Engineer: What is the target?

Analyst: A CarboxypepD_reg-like domain-containing protein from Chryseobacterium, possibly just one domain of it. The site combines strands and loops with the chain's C-terminal end.

Engineer: Here is the target: MKLYFLNATFIFFLISCVATPDYYEGYIFTKEKKPLPNIKVCEINKNNCTITDNKGFFKMKKTKSSINDLAISYKNKPLDTIKTVWSNHGERISYSFVEGKKDTIFIDL

And the starting binder, a nanobody: QVQLVESGGGLVQPGRSLRLSCAASGYFVDVRNNAWYRQAPGKQRELVASITYDGSINYADSVKGRFTISRDNGKNTVYLQMNSLKPEDTAVYYCNVGSTGYWGQGTQVTVSS

The predicted pose of the binder on its target:
């Protein structure tokens, strides 16, 4: 009984230390593994955008309250959508392209 | 969803010109990699000309100075201007988008007396 309480307390303590992501970050490359500079990255349905650098890197503070998918464009024309929220049946929701993930998307141009 | 329709092929005499068109839908030609390929009977398909998303252009050595790739963003169309045509340019010409991408059905170009 004491061992079970210690395990439950330890698990609960670890869960309560999870921080909420504050910004999006990641890399945009071609399928040929070439970085794509000057790609505009915007939160879906928000007025919140950034642009990739020469390494294909972007970083953008998210709007409050939610994590949204990211629309990418070049010369104001759509290229793709980066999915940031993943669900698994009966499983915990997971995130991509948020702080600390260092994710890369490969675009077929 | 992506569709490519080639047109403009035909039978012409050596030294004449043709302009091939590739009308695209389902994507924007000015932000994608576009290419023209050709395949002569009994030969492998070969790259003729390409234009990358950033505007860089490349030609096969056999067509340099004679062929010009271009695009009209307003019509969402890619062109191949073929000048000083030779019998060895006889082939089916295909437009293409992407690395593993979509292909048109091709347009026949025949250069003969």
């Amino acid at each position: 009984m004491k061992l079970y309480f210690l395990n439950a307390t330890f698990i609960f303590f670890l869960i309560s230390c999870v921080a909420t992501p504050d910004y999006y970050e990641g890399y945009i490359f071609t399928k040929e593994k070439k970085p794509l500079p000057n790609i505009k990255v915007c939160e879906i349905n928000k007025n919140n955008c950034t642009i990739t650098d020469n390494k294909g890197f972007f970083k953008m503070k998210k709007t409050k309250s939610s994590i949204n998918d990211l629309a990418i464009s070049y010369k104001n024309k759509p290229l793709d959508t980066i999915k940031t929220v993943w669900s698994n049946h009966g499983e915990r929701i997971s995130y991509s392209f948020v702080e600390g993930k260092k994710d890369t998307i490969f675009i077929d141009l | 969803q992506v569709q490519l329709v080639e047109s403009g092929g035909g039978l012409v005499q050596p030294g004449r010109s043709l302009r091939l068109s590739c009308a695209a839908s389902g994507y924007f030609v000015d932000v994608r990699n576009n290419a023209w390929y050709r395949q002569a009977p009994g030969k492998q398909r070969e790259l003729v000309a390409s234009i990358t998303y950033d505007g860089s252009i490349n030609y096969a050595d056999s067509v340099k100075g004679r062929f010009t790739i271009s695009r009209d963003n307003g019509k969402n169309t890619v062109y191949l201007q073929m000048n000083s045509l030779k019998p060895e340019d006889t082939a089916v010409y295909y437009c293409n988008v992407g690395s593993t991408g979509y292909w048109g059905q091709g347009t026949q170009v025949t250069v003969s007396s």

Analyst: Numbering runs sequentially along each chain, not by an antibody scheme. Every structure and every effect on binding here is a computational prediction, not a measurement.

Engineer: How does F28->S + T52->L + S99->Y stack up against the starting binder?

Analyst: Predicted ahead, so it becomes the parent sequence. In CDR3, Y99 trades serine's hydrogen bonds to target D108 for packing against D108 and L109. In CDR1, S28 keeps target K77 but loses P78, while L52 in CDR2 makes no lasting contact. The ring's broader surface may explain the gain, though it isn't tested alone.

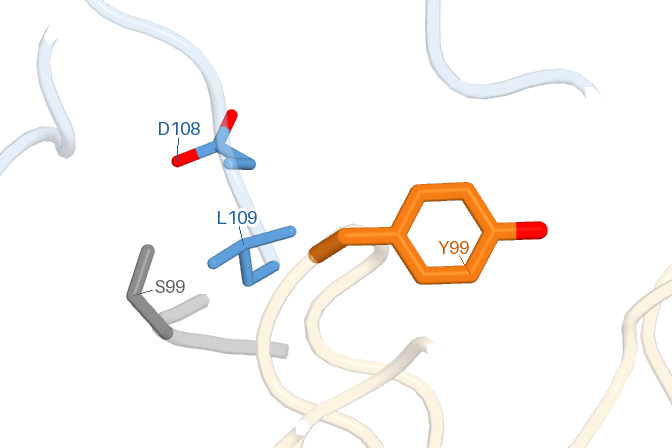
S99->Y by target D108 and L109, with the old side chain gray, the new orange and target residues blue. Each close-up shows one of several predicted models, with close polar atoms joined by dashes; the discussion ignores those that don't recur across predictions.

Engineer: Would you expect V31->L + Y53->L + Y99->F to help engagement?

Analyst: No, it should hinder it. CDR2's Y53 rests on target L36, Y74 and L109, a hydrophobic patch that leucine leaves. L31 loses target K75, and F99 only grazes D108. The binder shifts, its N-terminus reaching target D80 and T81, apparently without compensating.

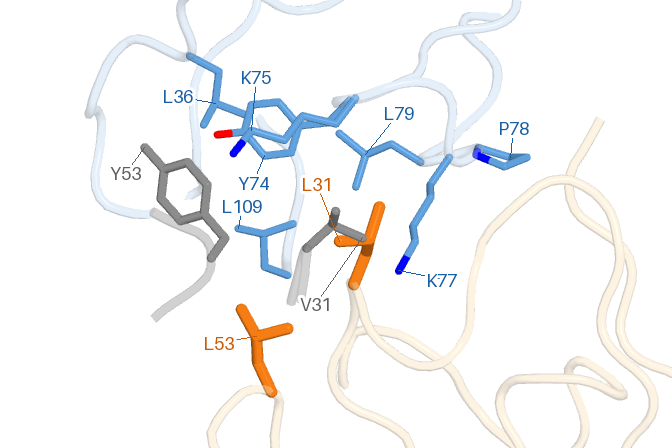
V31->L and Y53->L near target L36, Y74, K75 and L109.

Engineer: Does S28->T + Y53->W + Y99->I enhance binding?

Analyst: No, predicted binding falls sharply, with no reliable placement of the binder. Both tyrosines that lie against target L109 change, and tryptophan may be too bulky at 53.

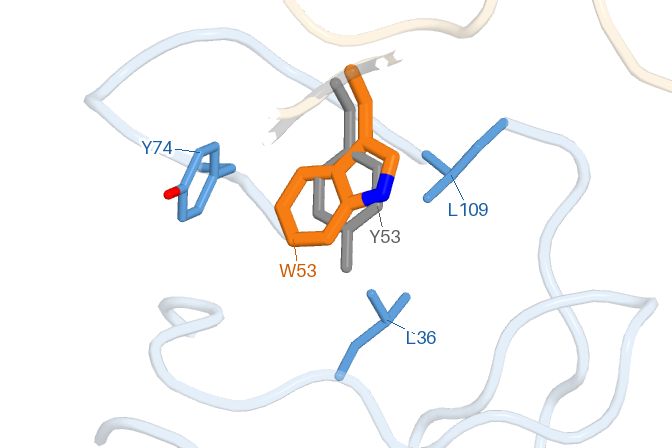
Y53->W near target L36, Y74 and L109.

Engineer: Does R32->L + G98->V + Y99->R make it bind better?

Analyst: No, it is predicted to bind far worse, and its placement is uncertain. CDR1's R32 hydrogen-bonds to the target backbone at P78, L79 and D108, which a leucine side chain cannot do. The CDR3 changes may contribute too.

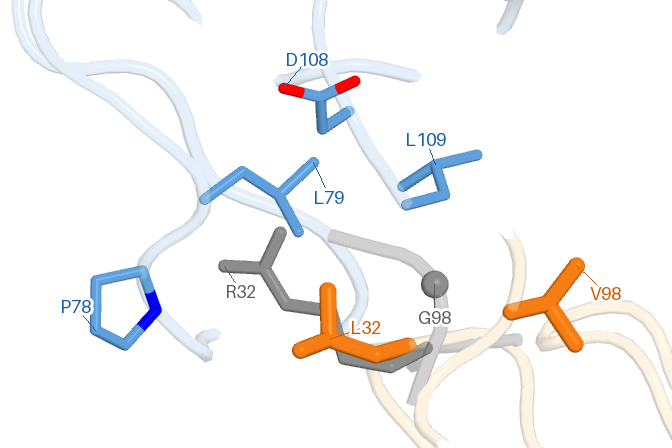
R32->L and G98->V near target P78, L79, D108 and L109.

Engineer: Rank S28->Y + R32->V + Y53->N against the parent sequence.

Analyst: The parent is predicted far stronger, and the variant finds no convincing fit. Valine lacks arginine's reach and donors, while asparagine offers little to the target's hydrophobic patch.

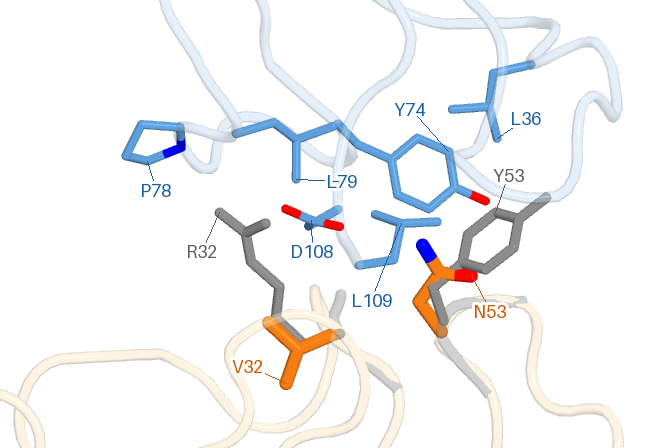
R32->V and Y53->N near target L36, Y74, L79 and D108.

Engineer: Were the binder to carry S28->D + R32->W, how would it fare?

Analyst: Likely far worse, with no dependable model of the complex. Aspartate could in principle suit target K77, but tryptophan probably cannot reproduce arginine's spread of hydrogen bonds.

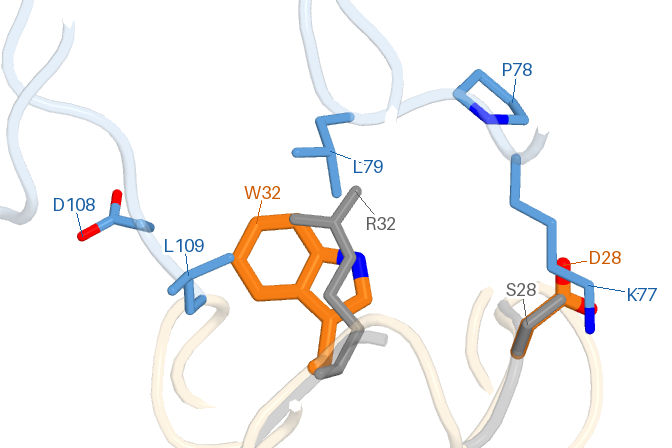
R32->W and S28->D near target K77, L79 and D108.

Engineer: How does R32->Y + N33->R + Y53->F compare?

Analyst: Predicted far behind, with its position unresolved. Besides replacing R32 and removing Y53's hydroxyl, it enlarges binder N33, which sits against target L109 and shares a backbone hydrogen bond with it.

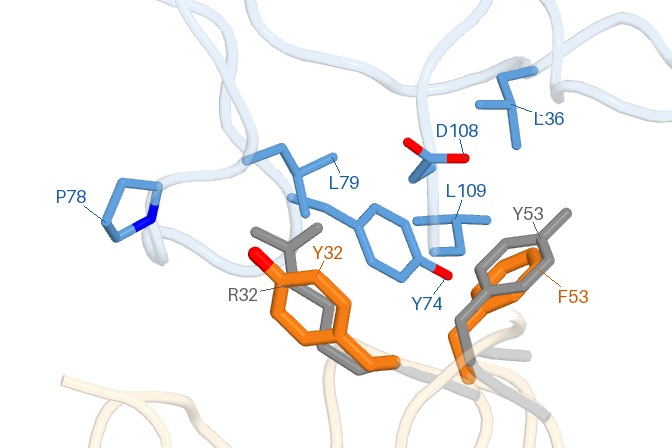
R32->Y and Y53->F near target Y74, L79 and L109.

Engineer: Would you expect S28->T + R32->H to help?

Analyst: No, it should hinder engagement badly, and no clear binding mode emerges. Serine to threonine is mild, so suspicion falls on histidine, which is shorter than arginine and usually neutral.

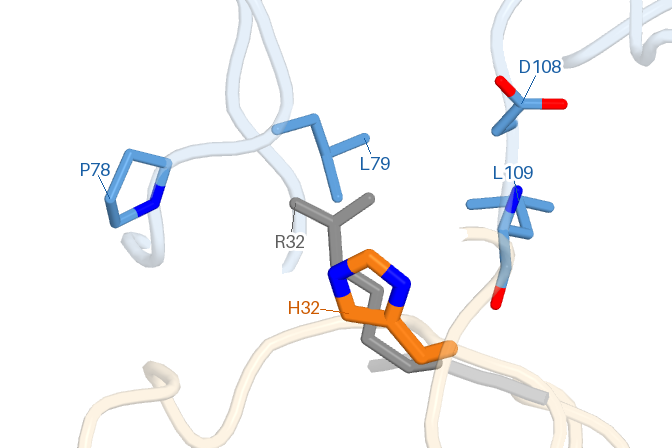
R32->H near target P78, L79 and D108.

Engineer: Does R32->M + Y53->V + G98->V enhance binding?

Analyst: No, it greatly reduces predicted binding and leaves the docking uncertain. Methionine might mimic arginine's packing on target L79 and L109, but not its hydrogen bonds. Valine also removes the ring at 53.

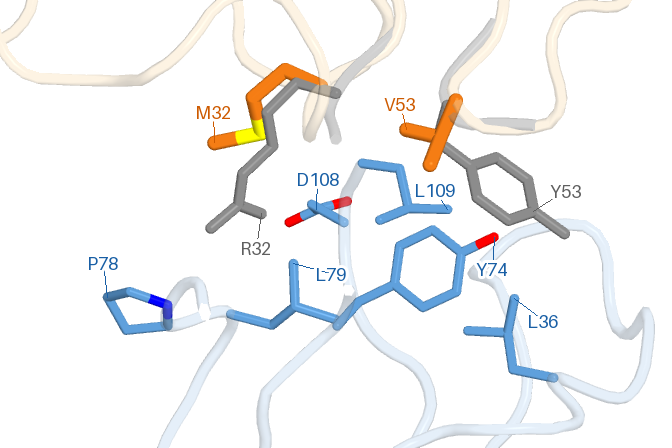
R32->M and Y53->V near target L36, Y74, L79 and L109.

Engineer: Is binding any better with D30->E + G98->K?

Analyst: Yes, predicted binding goes up, making this the parent sequence. CDR1's D30 forms a salt bridge with target K77, whereas the longer E30 pairs with K75. K98, like glycine, only brushes target L109. Binder V31 loses K75 and Y53 loses Y74, but framework R71 no longer sits close to K75's like charge. Better charge pairing may be the reason.

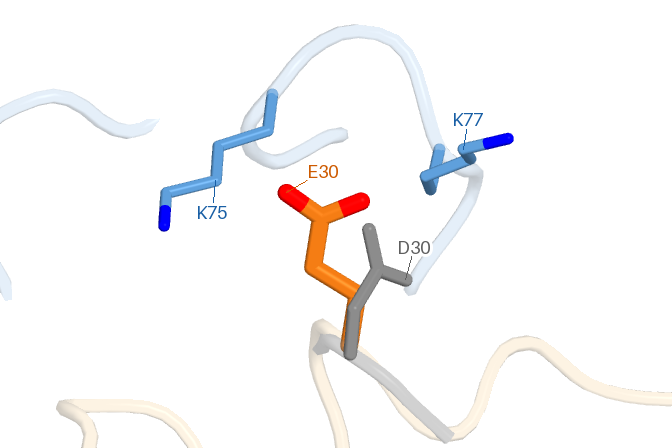
D30->E beside target K75 and K77.

Engineer: Which binds more strongly, R32->Y + D54->N or the parent sequence?

Analyst: The parent, by a wide predicted margin, and the variant cannot be placed reliably. It gives up both arginine's donors and the charge behind CDR2 D54's salt bridge to target K34. Either could matter.

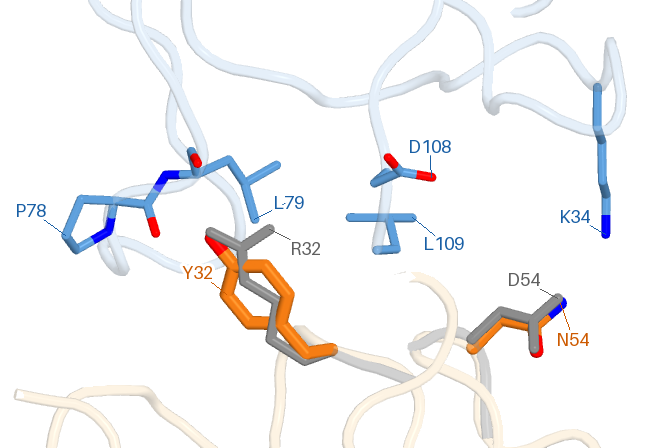
R32->Y and D54->N near target K34, L79 and D108.

Engineer: How would the binder fare with S28->Y + K98->Q + T100->K?

Analyst: Likely better, and this becomes the parent sequence. Y28 covers target P78 as well as K77. Q98 hydrogen-bonds to target E32 and nestles against L109. K100 makes a backbone hydrogen bond with target D108, where threonine has no lasting contact. Binder R32 regains P78 and Y53 regains Y74, though Y99 leaves L109. The credit can't be divided, but Y28's earlier failure now looks due to its companion substitutions.

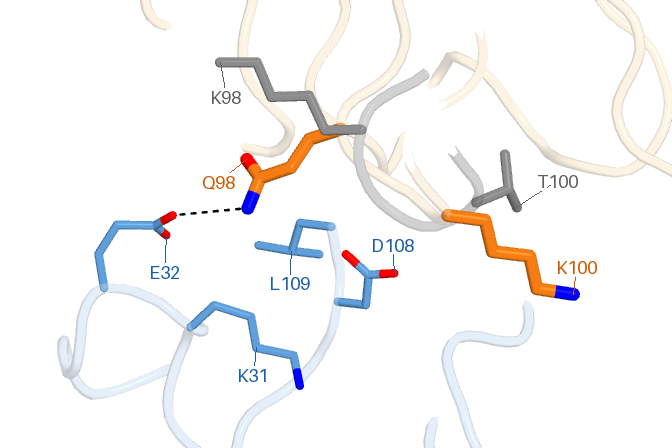
K98->Q and T100->K near target E32, D108 and L109.

Engineer: How does Y28->W + N33->L + Y53->K stack up?

Analyst: Predicted far behind, with no credible docking. Lysine brings charge to the hydrophobic patch, and leucine may disturb the fit of binder position 33 against target L109.

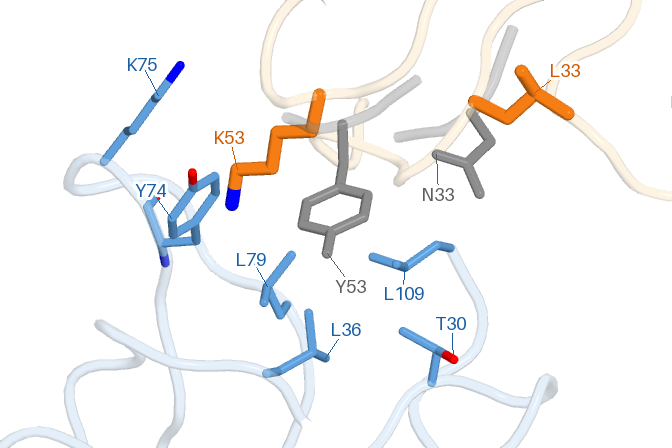
Y53->K and N33->L near target L36, Y74 and L109.

Engineer: Should N33->F + Y53->M + K100->S help engagement?

Analyst: No, it should hinder it greatly, and the binding mode is unresolved. Phenylalanine may crowd target L109, methionine lacks tyrosine's flat face, and serine replaces the lysine beside target D108.

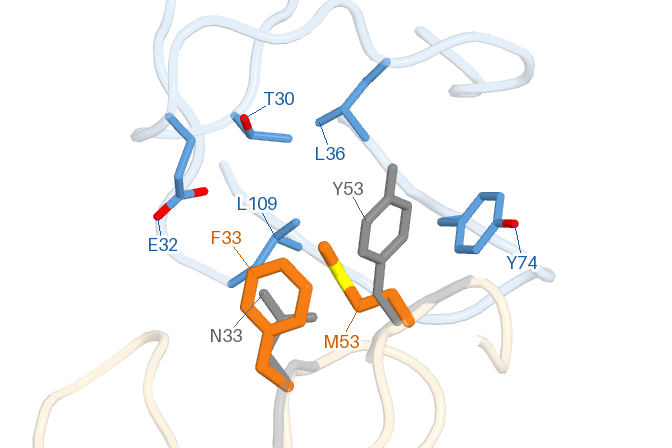
Y53->M and N33->F near target L36, Y74 and L109.

Engineer: Does Y28->E + R32->S enhance binding?

Analyst: No, predicted binding drops steeply, without a trustworthy placement. Glutamate gives up the ring over target K77 and P78, and serine is probably too short to span arginine's backbone partners.

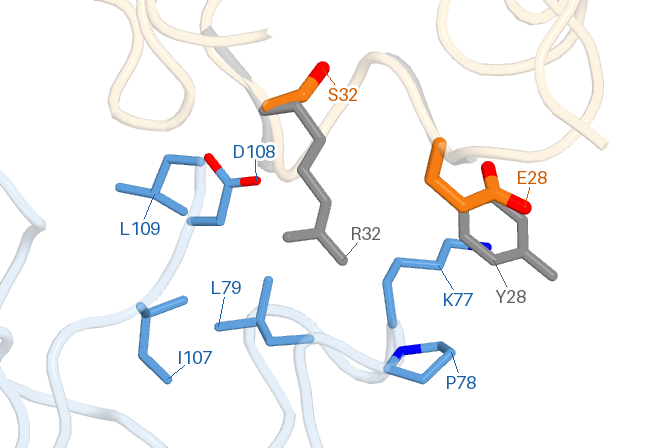
R32->S and Y28->E near target K77, P78, L79 and D108.

Engineer: Does V97->I + K100->L make it bind better?

Analyst: No, it is predicted to bind far worse. In CDR3, I97 loses valine's faint contact with target L109, and L100 loses the hydrogen bond to D108. Binder R32 lets go of P78 and Q98 of L109, although Y99 regains L109. These modest changes don't fully explain so large a drop.

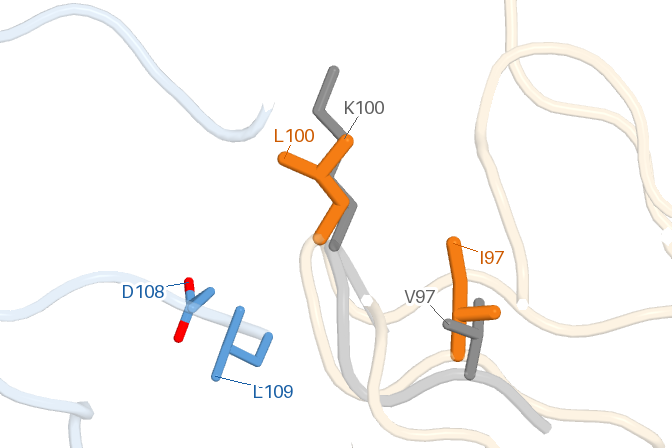
K100->L and V97->I near target D108 and L109.

Engineer: Rank R32->N + V97->G + Q98->M against the parent sequence.

Analyst: The parent appears far stronger, with the variant's position left uncertain. Asparagine has donors but little reach, methionine forfeits glutamine's hydrogen bond to target E32, and glycine may loosen CDR3.

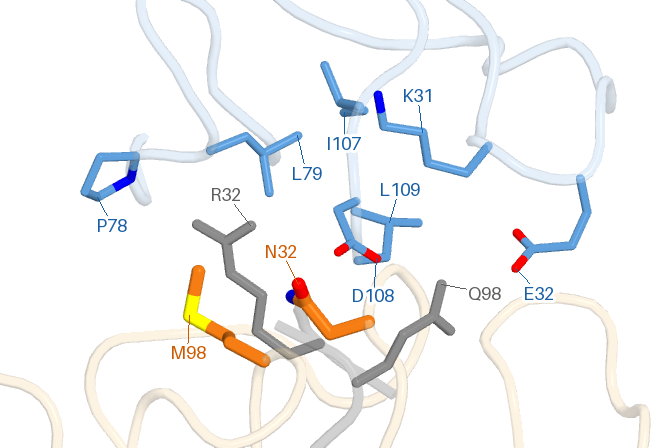
R32->N and Q98->M near target E32, L79, D108 and L109.

Engineer: Were the binder to carry Q98->G + Y99->S, how would it fare?

Analyst: Likely far worse. Both revert to their starting residues, and S99 recovers its hydrogen bonds to target D108. But G98 loses target E32, binder R32 holds P78 and L79 less fully, and K100 loses its D108 bond and nears target K31's like charge. The larger residues may help position their neighbours.

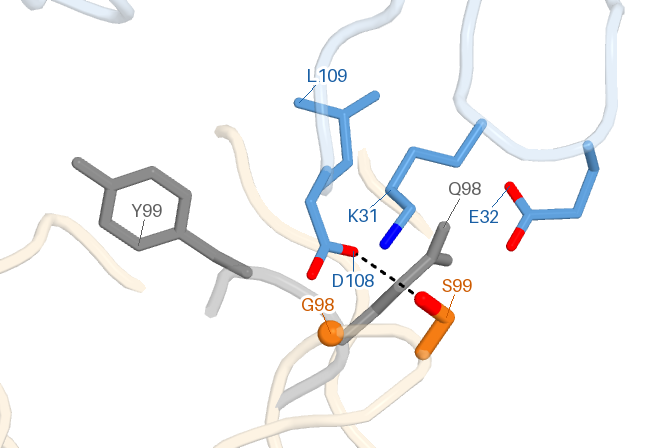
Y99->S and Q98->G near target K31, E32, D108 and L109.

Engineer: How does N33->D + Y99->I + K100->R compare?

Analyst: Predicted far behind, with no reliable complex. Arginine keeps lysine's charge, but isoleucine removes the ring against target D108, and aspartate may be repelled by the target's acidic chain end.

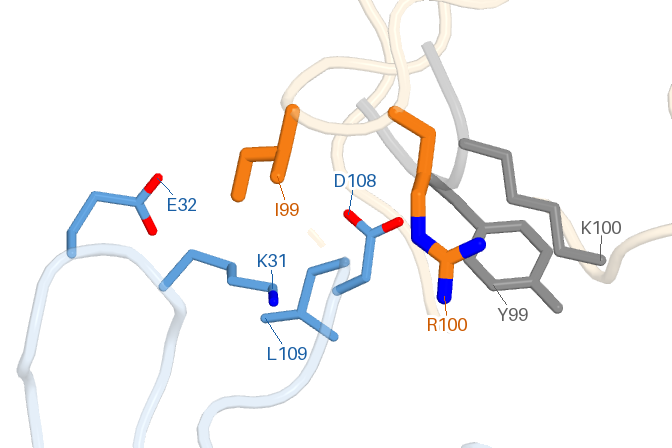
Y99->I and K100->R near target D108 and L109.

Engineer: Which design comes out best?

Analyst: The one carrying F28->Y + D30->E + T52->L + G98->Q + S99->Y + T100->K. Its interface is modelled with confidence, and its predicted binding is far better than the start's.

Its sequence is: QVQLVESGGGLVQPGRSLRLSCAASGYYVEVRNNAWYRQAPGKQRELVASILYDGSINYADSVKGRFTISRDNGKNTVYLQMNSLKPEDTAVYYCNVQYKGYWGQGTQVTVSS

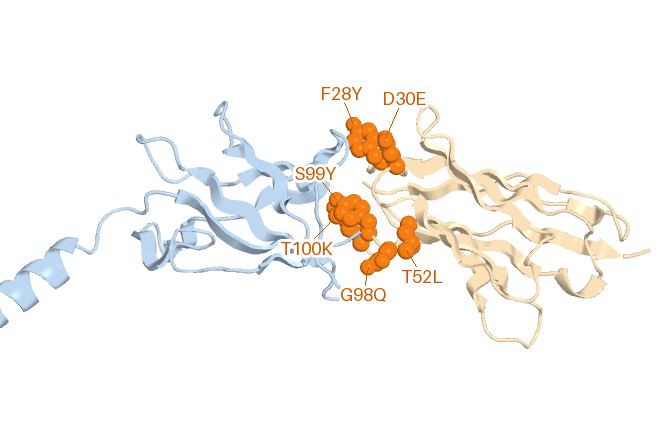
The final complex, target pale blue and binder pale orange, with side chains that differ from the start as orange spheres.

Engineer: What does this target want from a binder?

Analyst: The predictions favor a core of binder R32, N33 and Y53 around target L109. Position 32 seems to need arginine's length and donors to reach the backbone of target P78, L79 and D108. Position 33 suits a small, neutral, polar residue, and 53 a tyrosine on the patch of target L36, Y74 and L109.

Around that core, they favor a ring at binder 28 over target K77 and P78, glutamate at 30 beside K75, and valine at 31 against Y74, K77 and L79. In CDR3, they favor Q98 bonding to target E32, with Y99 and K100 against D108.

They disfavor replacing the core, shrinking binder 98 and 99 together, or making 97 bulkier while 100 turns hydrophobic. Every design that alters the core fares worse, but each carries several substitutions, so these preferences remain inferences.